The target is a bacterial plasmid stabilization protein.

Target sequence: MSFTLLLERQAEKELRSLPRQILKRIDKRLLALAKDPWPRGSAKLKGKESEGWRIRAGDYRILYTVDSTRNEIKVYRIKHRREAYR

Starting nanobody, numbered sequentially along the chain: QVQLVESGGGLVQPGGSLRLSCAASGFDFEFSSMNWVRQPPGKGLEWVSGITGFSDKKTYADSVEGRFTIIRDNDKKMVYLQMTSLKTEDTAVYYCAKDRKITYSDYPPPGELDSEGQGTQVTVSS

Computed backbone of the complex, before any changes:
């Protein structure tokens, strides 16, 4: 079963700012996520301010929610993991 | 402003080949998934093929898989559709289209695409 994966506005802006080699890695991960929303290494986020799931692509985290009733995945952030150390 | 200019259509016999071209400008071409859609006579739009920007992942409608190849050239901002083994049911106006949003799916609905060009007519007839 395939999902439709959409980037929300903030995640789209973050994607456009990434280095080219990272963009290729992220693109492949997003394609794979559309086929399987819970791949190896996915983790559920906790708390109201961090909803949904995350996966890693190198030094970056992809944050997303899944709507199984509509077969939709919404990626809302693509962040460098070290942004959390600030 | 977004511009998509299709070319390369024509009249061919069944079994023939054509290569369609799409020149793109006015947007971040490298980030956009690009698509071909077609409108057969008297019918609505039908998605034909798509290609992602960076991973070069190609997808095809079942009716054209194995016969059509989508190709992109990010340096020239061009998308092509190499068509072979053409059939009469391939007769349509073909449009180049970009995704309205950055999306990932095997089969995007036509309403999620921006078709800005005039299209190019492909007629497959004996």
């Amino acid at each position: 079963m395939s999902f439709t994966l959409l980037l929300e506005r903030q995640a789209e802006k973050e994607l456009r700012s990434l280095p080219r080699q990272i963009l290729k890695r992220i693109d492949k991960r997003l394609l794979a996520l559309a086929k399987d929303p819970w791949p190896r290494g996915s983790a559920k986020l906790k708390g109201k301010e961090s909803e949904g799931w995350r996966i890693r692509a190198g030094d970056y985290r992809i944050l997303y929610t899944v709507d199984s009733t509509r077969n939709e995945i919404k990626v809302y952030r693509i962040k460098h993991r070290r942004e959390a150390y600030r | 402003q977004v511009q998509l200019v299709e070319s390369g259509g024509g009249l061919v016999q069944p079994g023939g080949s054509l290569r369609l071209s799409c020149a793109a400008s006015g947007f971040d071409f490298e980030f956009s998934s690009m698509n071909w859609v077609r409108q057969p006579p008297g019918k609505g739009l039908e998605w034909v093929s798509g290609i992602t920007g960076f991973s070069d992942k190609k997808t095809y409608a079942d009716s054209v898989e194995g016969r059509f190849t989508i190709i992109r050239d990010n340096d020239k901002k061009m998308v092509y559709l190499q068509m072979t083994s053409l059939k009469t049911e391939d007769t349509a106006v073909y449009y180049c289209a970009k995704d309205r949003k950055i999306t990932y799916s095997d089969y995007p609905p036509p309403g999620e695409l921006d078709s800005e060009g005039q299209g190019t007519q492909v007629t497959v007839s004996s």

All structures and outcomes here come from computational prediction, and none has been confirmed by experiment.

The first design, E30D+S32Y+E112S, gives a large predicted gain over the start. The shorter D30 keeps the salt bridge to target R20, and Y32 hydrogen-bonds to target R16 where serine had no steady partner. Position 112 makes no lasting contact either way. The new hydrogen bond is a plausible contributor, but the credit cannot be divided among the three changes. All are carried forward in the parent, the best design so far.

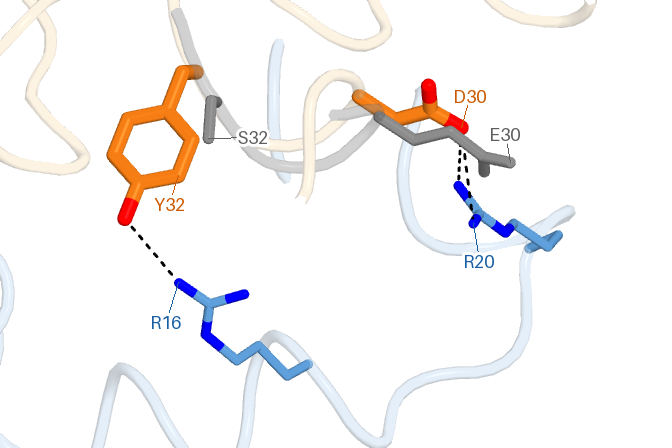
E30D and S32Y beside target R16 and R20, with old side chains in gray, new ones in orange and target residues in blue. Each close-up shows one of several predicted models, with close polar atoms joined by dashes; the description keeps to bonds found in a majority of the models.

S105V is computed to be strongly unfavorable. The parent's serine rests against target T4, in a strand, and with valine the model no longer places the nanobody with confidence. A branched, nonpolar side chain may fit poorly so close to that strand.

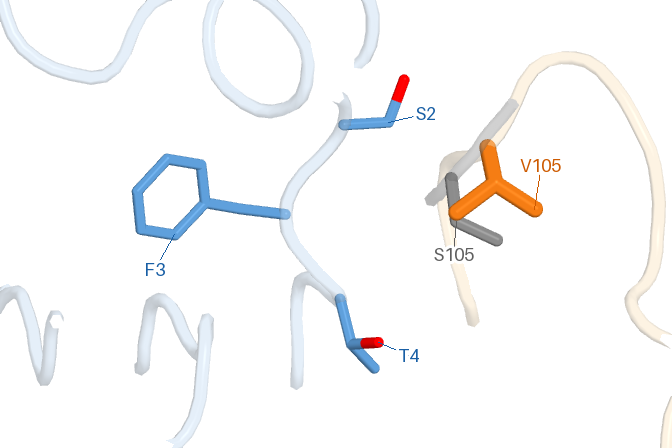
S105V with target S2, F3 and T4.

Y107R is expected to enhance affinity, and it joins the parent. The tyrosine has no steady contact with the target, and the arginine only grazes target S2, while binder D28 stops packing against target R16. These contacts do not explain the gain.

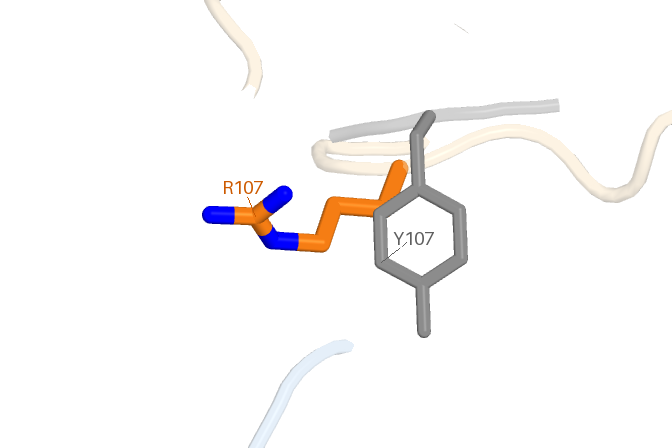
Y107R, with no target residue near enough to be drawn.

Y104F brings a large predicted loss. Phenylalanine keeps the backbone pairing with target L5 and still lies against target L5, D27, L30 and L31, but it cannot hydrogen-bond to D27. Binder F54 also loses its backbone bond to that aspartate and its contact with target R20. The hydroxyl apparently helps hold more of the interface than its own site.

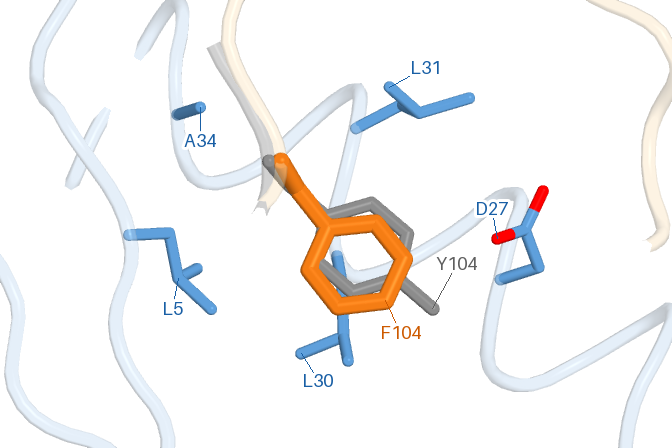
Y104F among target L5, D27, L30, L31 and A34.

With F54Y, the nanobody is less likely to bind, by the model. The ring still covers target L23, K24 and D27, and the backbone bond to D27 survives, but contact with target R20 goes. Binder K57 also leaves target K28 and sits near the like charge of target K35. The added hydroxyl may shift how the ring sits on the helix.

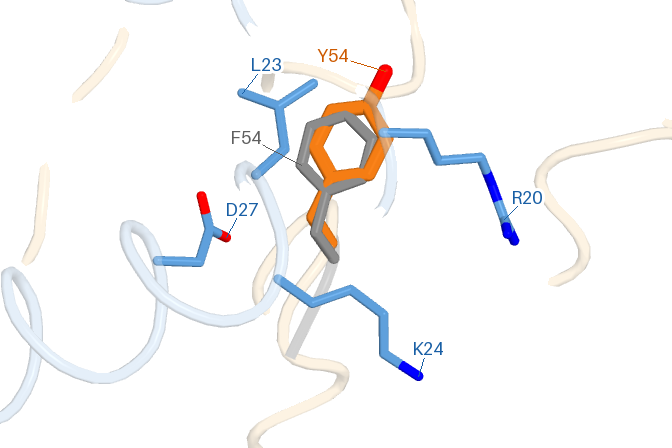
F54Y against target R20, L23, K24 and D27.

S55R is expected to reduce affinity sharply. Serine hydrogen-bonds to target D27 and nestles against both D27 and K28, whereas arginine finds no steady partner. The neighboring binder F54 loses its backbone bond to target D27 as well. A long, positive side chain is probably unwelcome beside target K24 and K28.

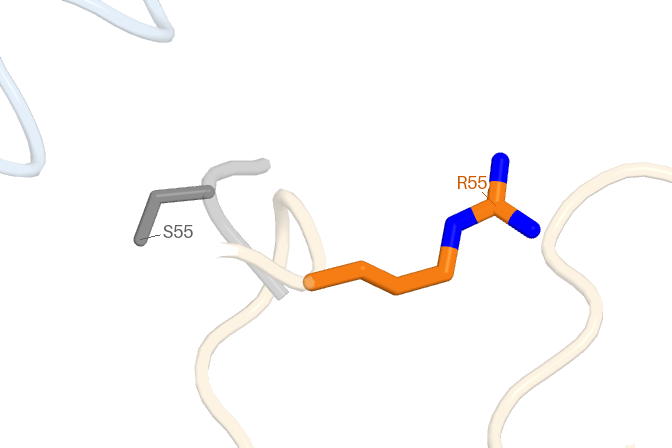
S55R, with the old binder laid onto the new pose and no target residue near enough to be drawn.

For I102Y+T103L+D106H, the predicted loss is large. In the parent, I102 fits against target L7, E12 and L15, T103 lies on target L6, and D106 forms a salt bridge with target K35. The variant has no reliable placement. Added bulk and the missing negative charge could each matter, but this design does not separate them.

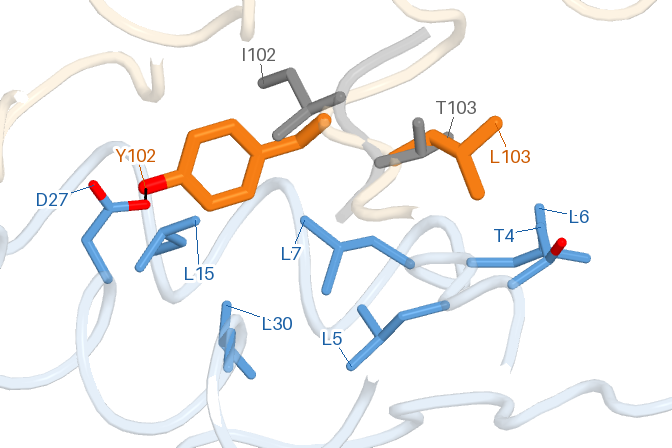
I102Y and T103L with target T4 through L7, L15, D27 and L30.

D30N+F31A+F54L makes binding far less likely in the model. It removes the charge that pairs with target R20, the ring lying on target L15, R16 and L23, and the ring spanning target R20, L23, K24 and D27. No dependable complex emerges, perhaps because so much of the grip on the helices goes at once.

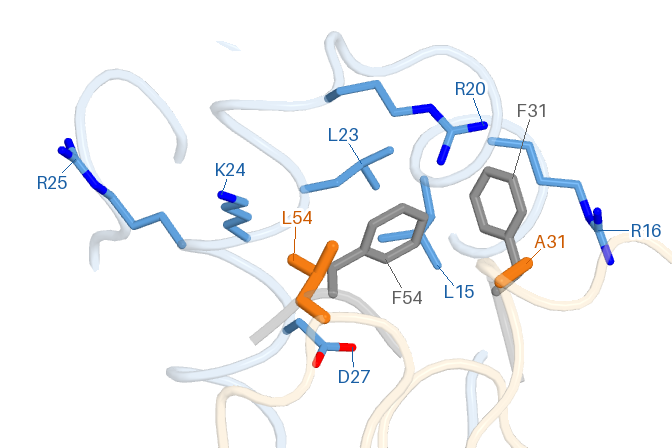
F54L and F31A, laid onto the parent's pose, near target L15, R16, R20, L23, K24 and D27.

Y104L is computed to be highly unfavorable. The tyrosine links the target's strand at L5 to its helix at D27, L30 and L31, and with leucine the binding mode becomes uncertain. Taken with Y104F, this suggests that hydrophobic character alone is insufficient, and that the site needs a ring presenting a hydroxyl to the aspartate.

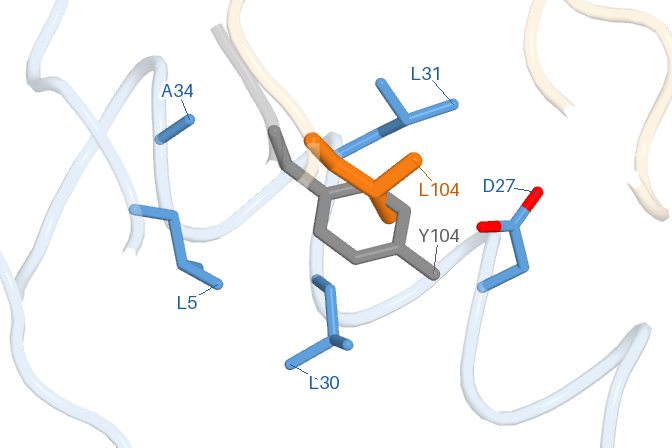
Y104L among target L5, D27, L30, L31 and A34.

S105G gives a predicted loss. In this parent the serine only brushes target F3, T4, L31 and A34, and glycine gives up the touch on T4. Further away, binder D106 stops packing against target K35, and binder F54 loses its backbone bond to target D27. Glycine may loosen a loop that positions other contacts.

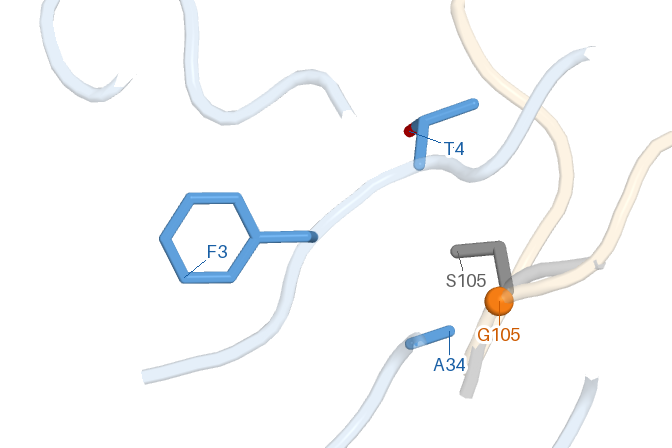
S105G with target F3, T4 and A34.

D30W+Y104K+D106W is expected to reduce affinity greatly. Tryptophans replace the acids that pair with target R20 and K35, and lysine brings a charge to the spot where tyrosine lies among the target's leucines. The model cannot settle on an arrangement, and any of the three changes could be responsible.

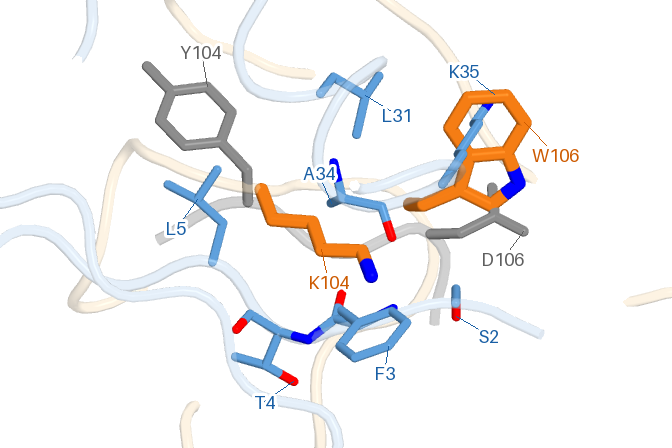
Y104K and D106W, laid onto the parent's pose, near target S2 through L5, L31, A34 and K35.

S55D is computed to be favorable and becomes part of the parent. Aspartate gives up the serine's side-chain hydrogen bond and packing with target D27, but keeps the backbone bond to it and the contact with target K28. Meanwhile, binder Y104 takes over from I102 against target L7. A negative charge may suit the nearby target lysines, which would also fit the S55R result, although no salt bridge appears.

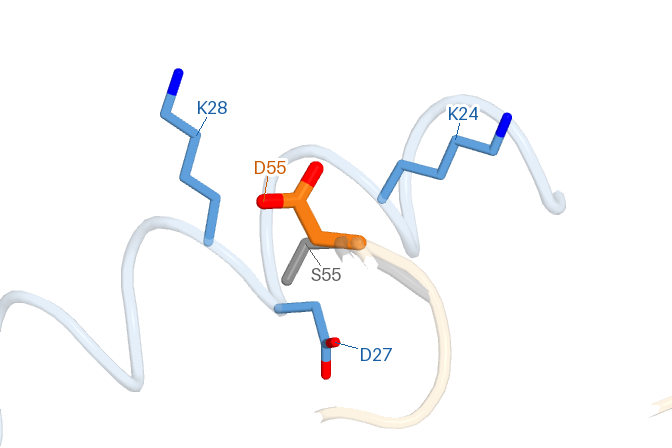
S55D beside target K24, D27 and K28.

F31Y+S105L+D106W produces a large predicted loss against this new parent. The changes add a hydroxyl to a ring lying on target L15, R16 and L23, enlarge the small residue at 105, and remove the salt bridge to target K35. With no trustworthy model of the complex, their contributions cannot be told apart.

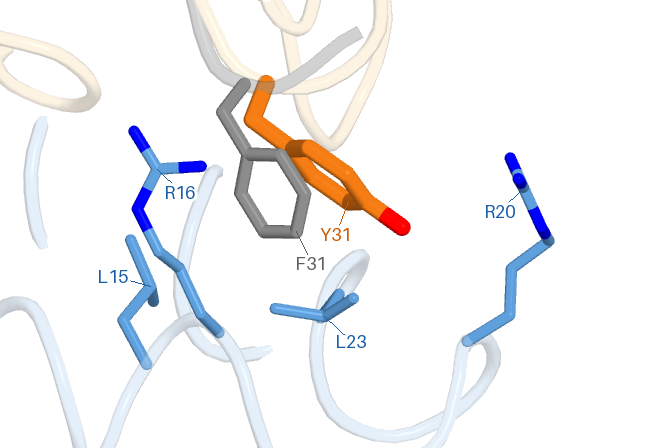
F31Y from the combined design, laid onto the parent's pose, with target L15, R16, R20 and L23.

F31Y alone leaves the nanobody much less likely to bind, by the model. Again there is no convincing placement, so the hydroxyl is enough to upset the prediction. The patch formed by target L15, L23 and the side of R16 probably has no room or partner for a polar tip on the ring.

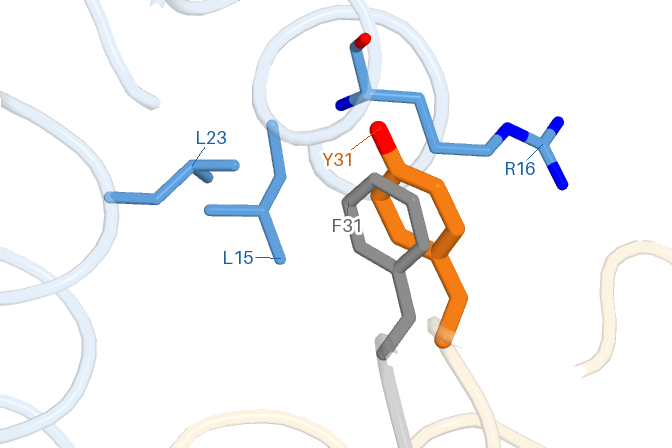
F31Y with target L15, R16 and L23.

S105G, now on the parent carrying D55, is computed to be strongly unfavorable. Glycine loses light touches on target S2 and T4. Binder D106 trades its salt bridge and packing with target K35 for a hydrogen bond to target S2, and binder G53 loses its backbone bond to target D27. A regained bond from binder Y32 to target R16 does not compensate. Serine seems to matter mainly by keeping its neighbors in place.

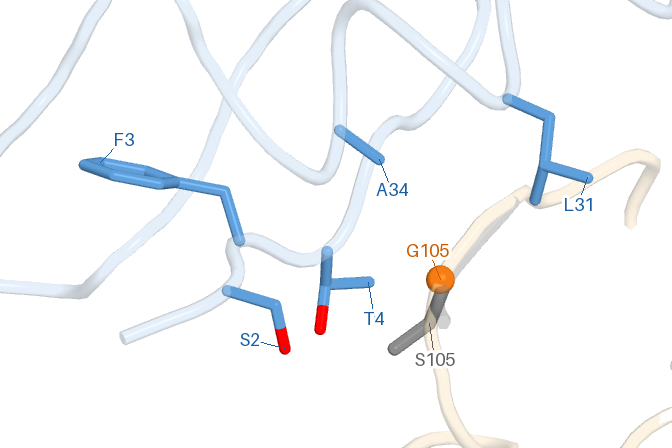
S105G with target S2, F3, T4, L31 and A34.

Y104F on the same parent is expected to reduce affinity greatly. Here the tyrosine contacts target L5, L7, L30 and L31 and hydrogen-bonds to target D27, and this time the phenylalanine variant cannot be placed reliably. The hydroxyl thus matters to the prediction with either serine or aspartate at binder position 55.

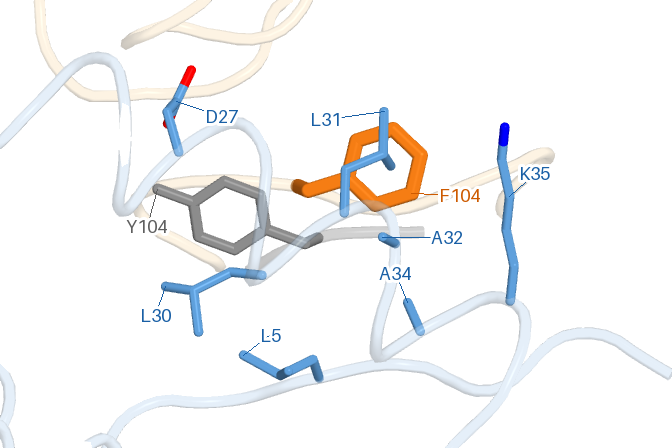
Y104F, laid onto the parent's pose, near target L5, D27, L30, L31, A34 and K35.

With D30Y comes a large predicted loss. Tyrosine finds contacts of its own, lying on target L23 and hydrogen-bonding to target D27, but the salt bridge to target R20 is gone. Binder F54 shifts from target R20 toward L31, and binder G53 loses its bond to target D27. The new contacts apparently cannot replace the charge pair.

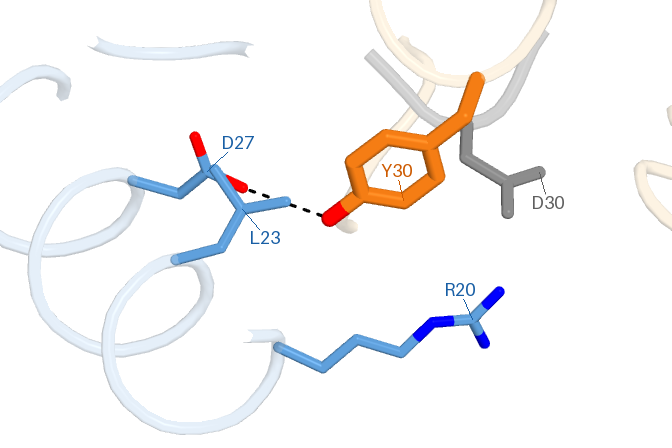
D30Y with target R20, L23 and D27.

Y32D+T52R+D55T is computed to be highly unfavorable. That is despite new salt bridges from D32 to target R16 and from R52 to target D27, and a hydrogen bond from T55 to the same aspartate. Position 52 no longer contacts target L31, nor position 55 target K28. Binder D30 and F54 both let go of target R20, and binder G53 loses its backbone bond to target D27. Attractive local pairings seem to come at the expense of the wider fit, though no single change can be blamed.

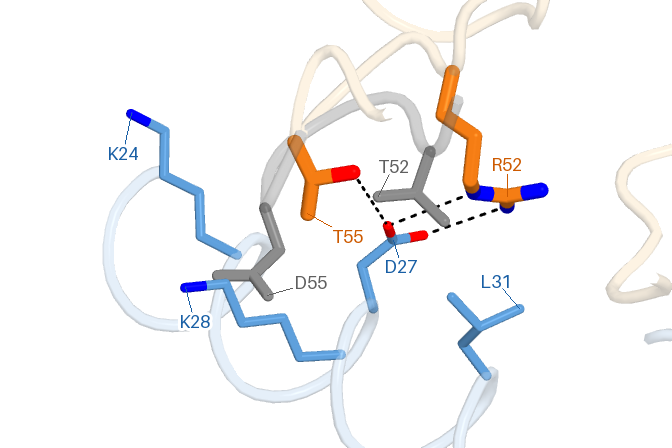
D55T and T52R with target K24, D27, K28 and L31.

The best design overall is E30D+S32Y+S55D+Y107R+E112S, a large predicted gain over the start, with a confidently modelled interface.

Final sequence: QVQLVESGGGLVQPGGSLRLSCAASGFDFDFYSMNWVRQPPGKGLEWVSGITGFDDKKTYADSVEGRFTIIRDNDKKMVYLQMTSLKTEDTAVYYCAKDRKITYSDRPPPGSLDSEGQGTQVTVSS

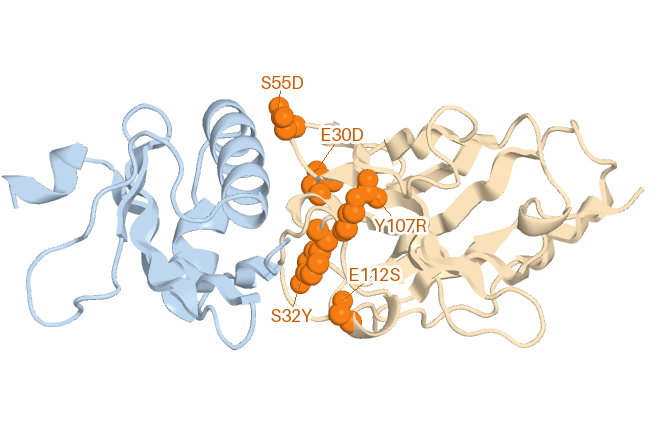
The whole final complex, with the target in pale blue, the binder in pale orange and side chains that differ from the start as orange spheres.

The predictions favor a binder that joins the target's strand at L5 to the helical face around D27. Tyrosine at binder position 104 does this, pairing backbones with target L5, lying among leucines and offering its hydroxyl to target D27, which binder residues 52 to 55 also hydrogen-bond. Phenylalanine is preferred at binder positions 31 and 54, both against target L23. Binder I102 and T103 add packing, though neither is tested alone, and serine does better at 105 than glycine or valine.

Around this core, the model favors acidic side chains facing the target's basic ones: binder D30 with target R20 and binder D55 near target K28. Binder D28 and D106 also pair with target R16 and K35, without a separate test. Arginine is favored at binder position 107 for no evident reason, while Y32 and S112 are supported only as part of a group. The changes to avoid are removing the hydroxyl at 104, adding one at 31 or 54, placing a long positive side chain at 55, and gaining new contacts at the cost of the salt bridge to target R20.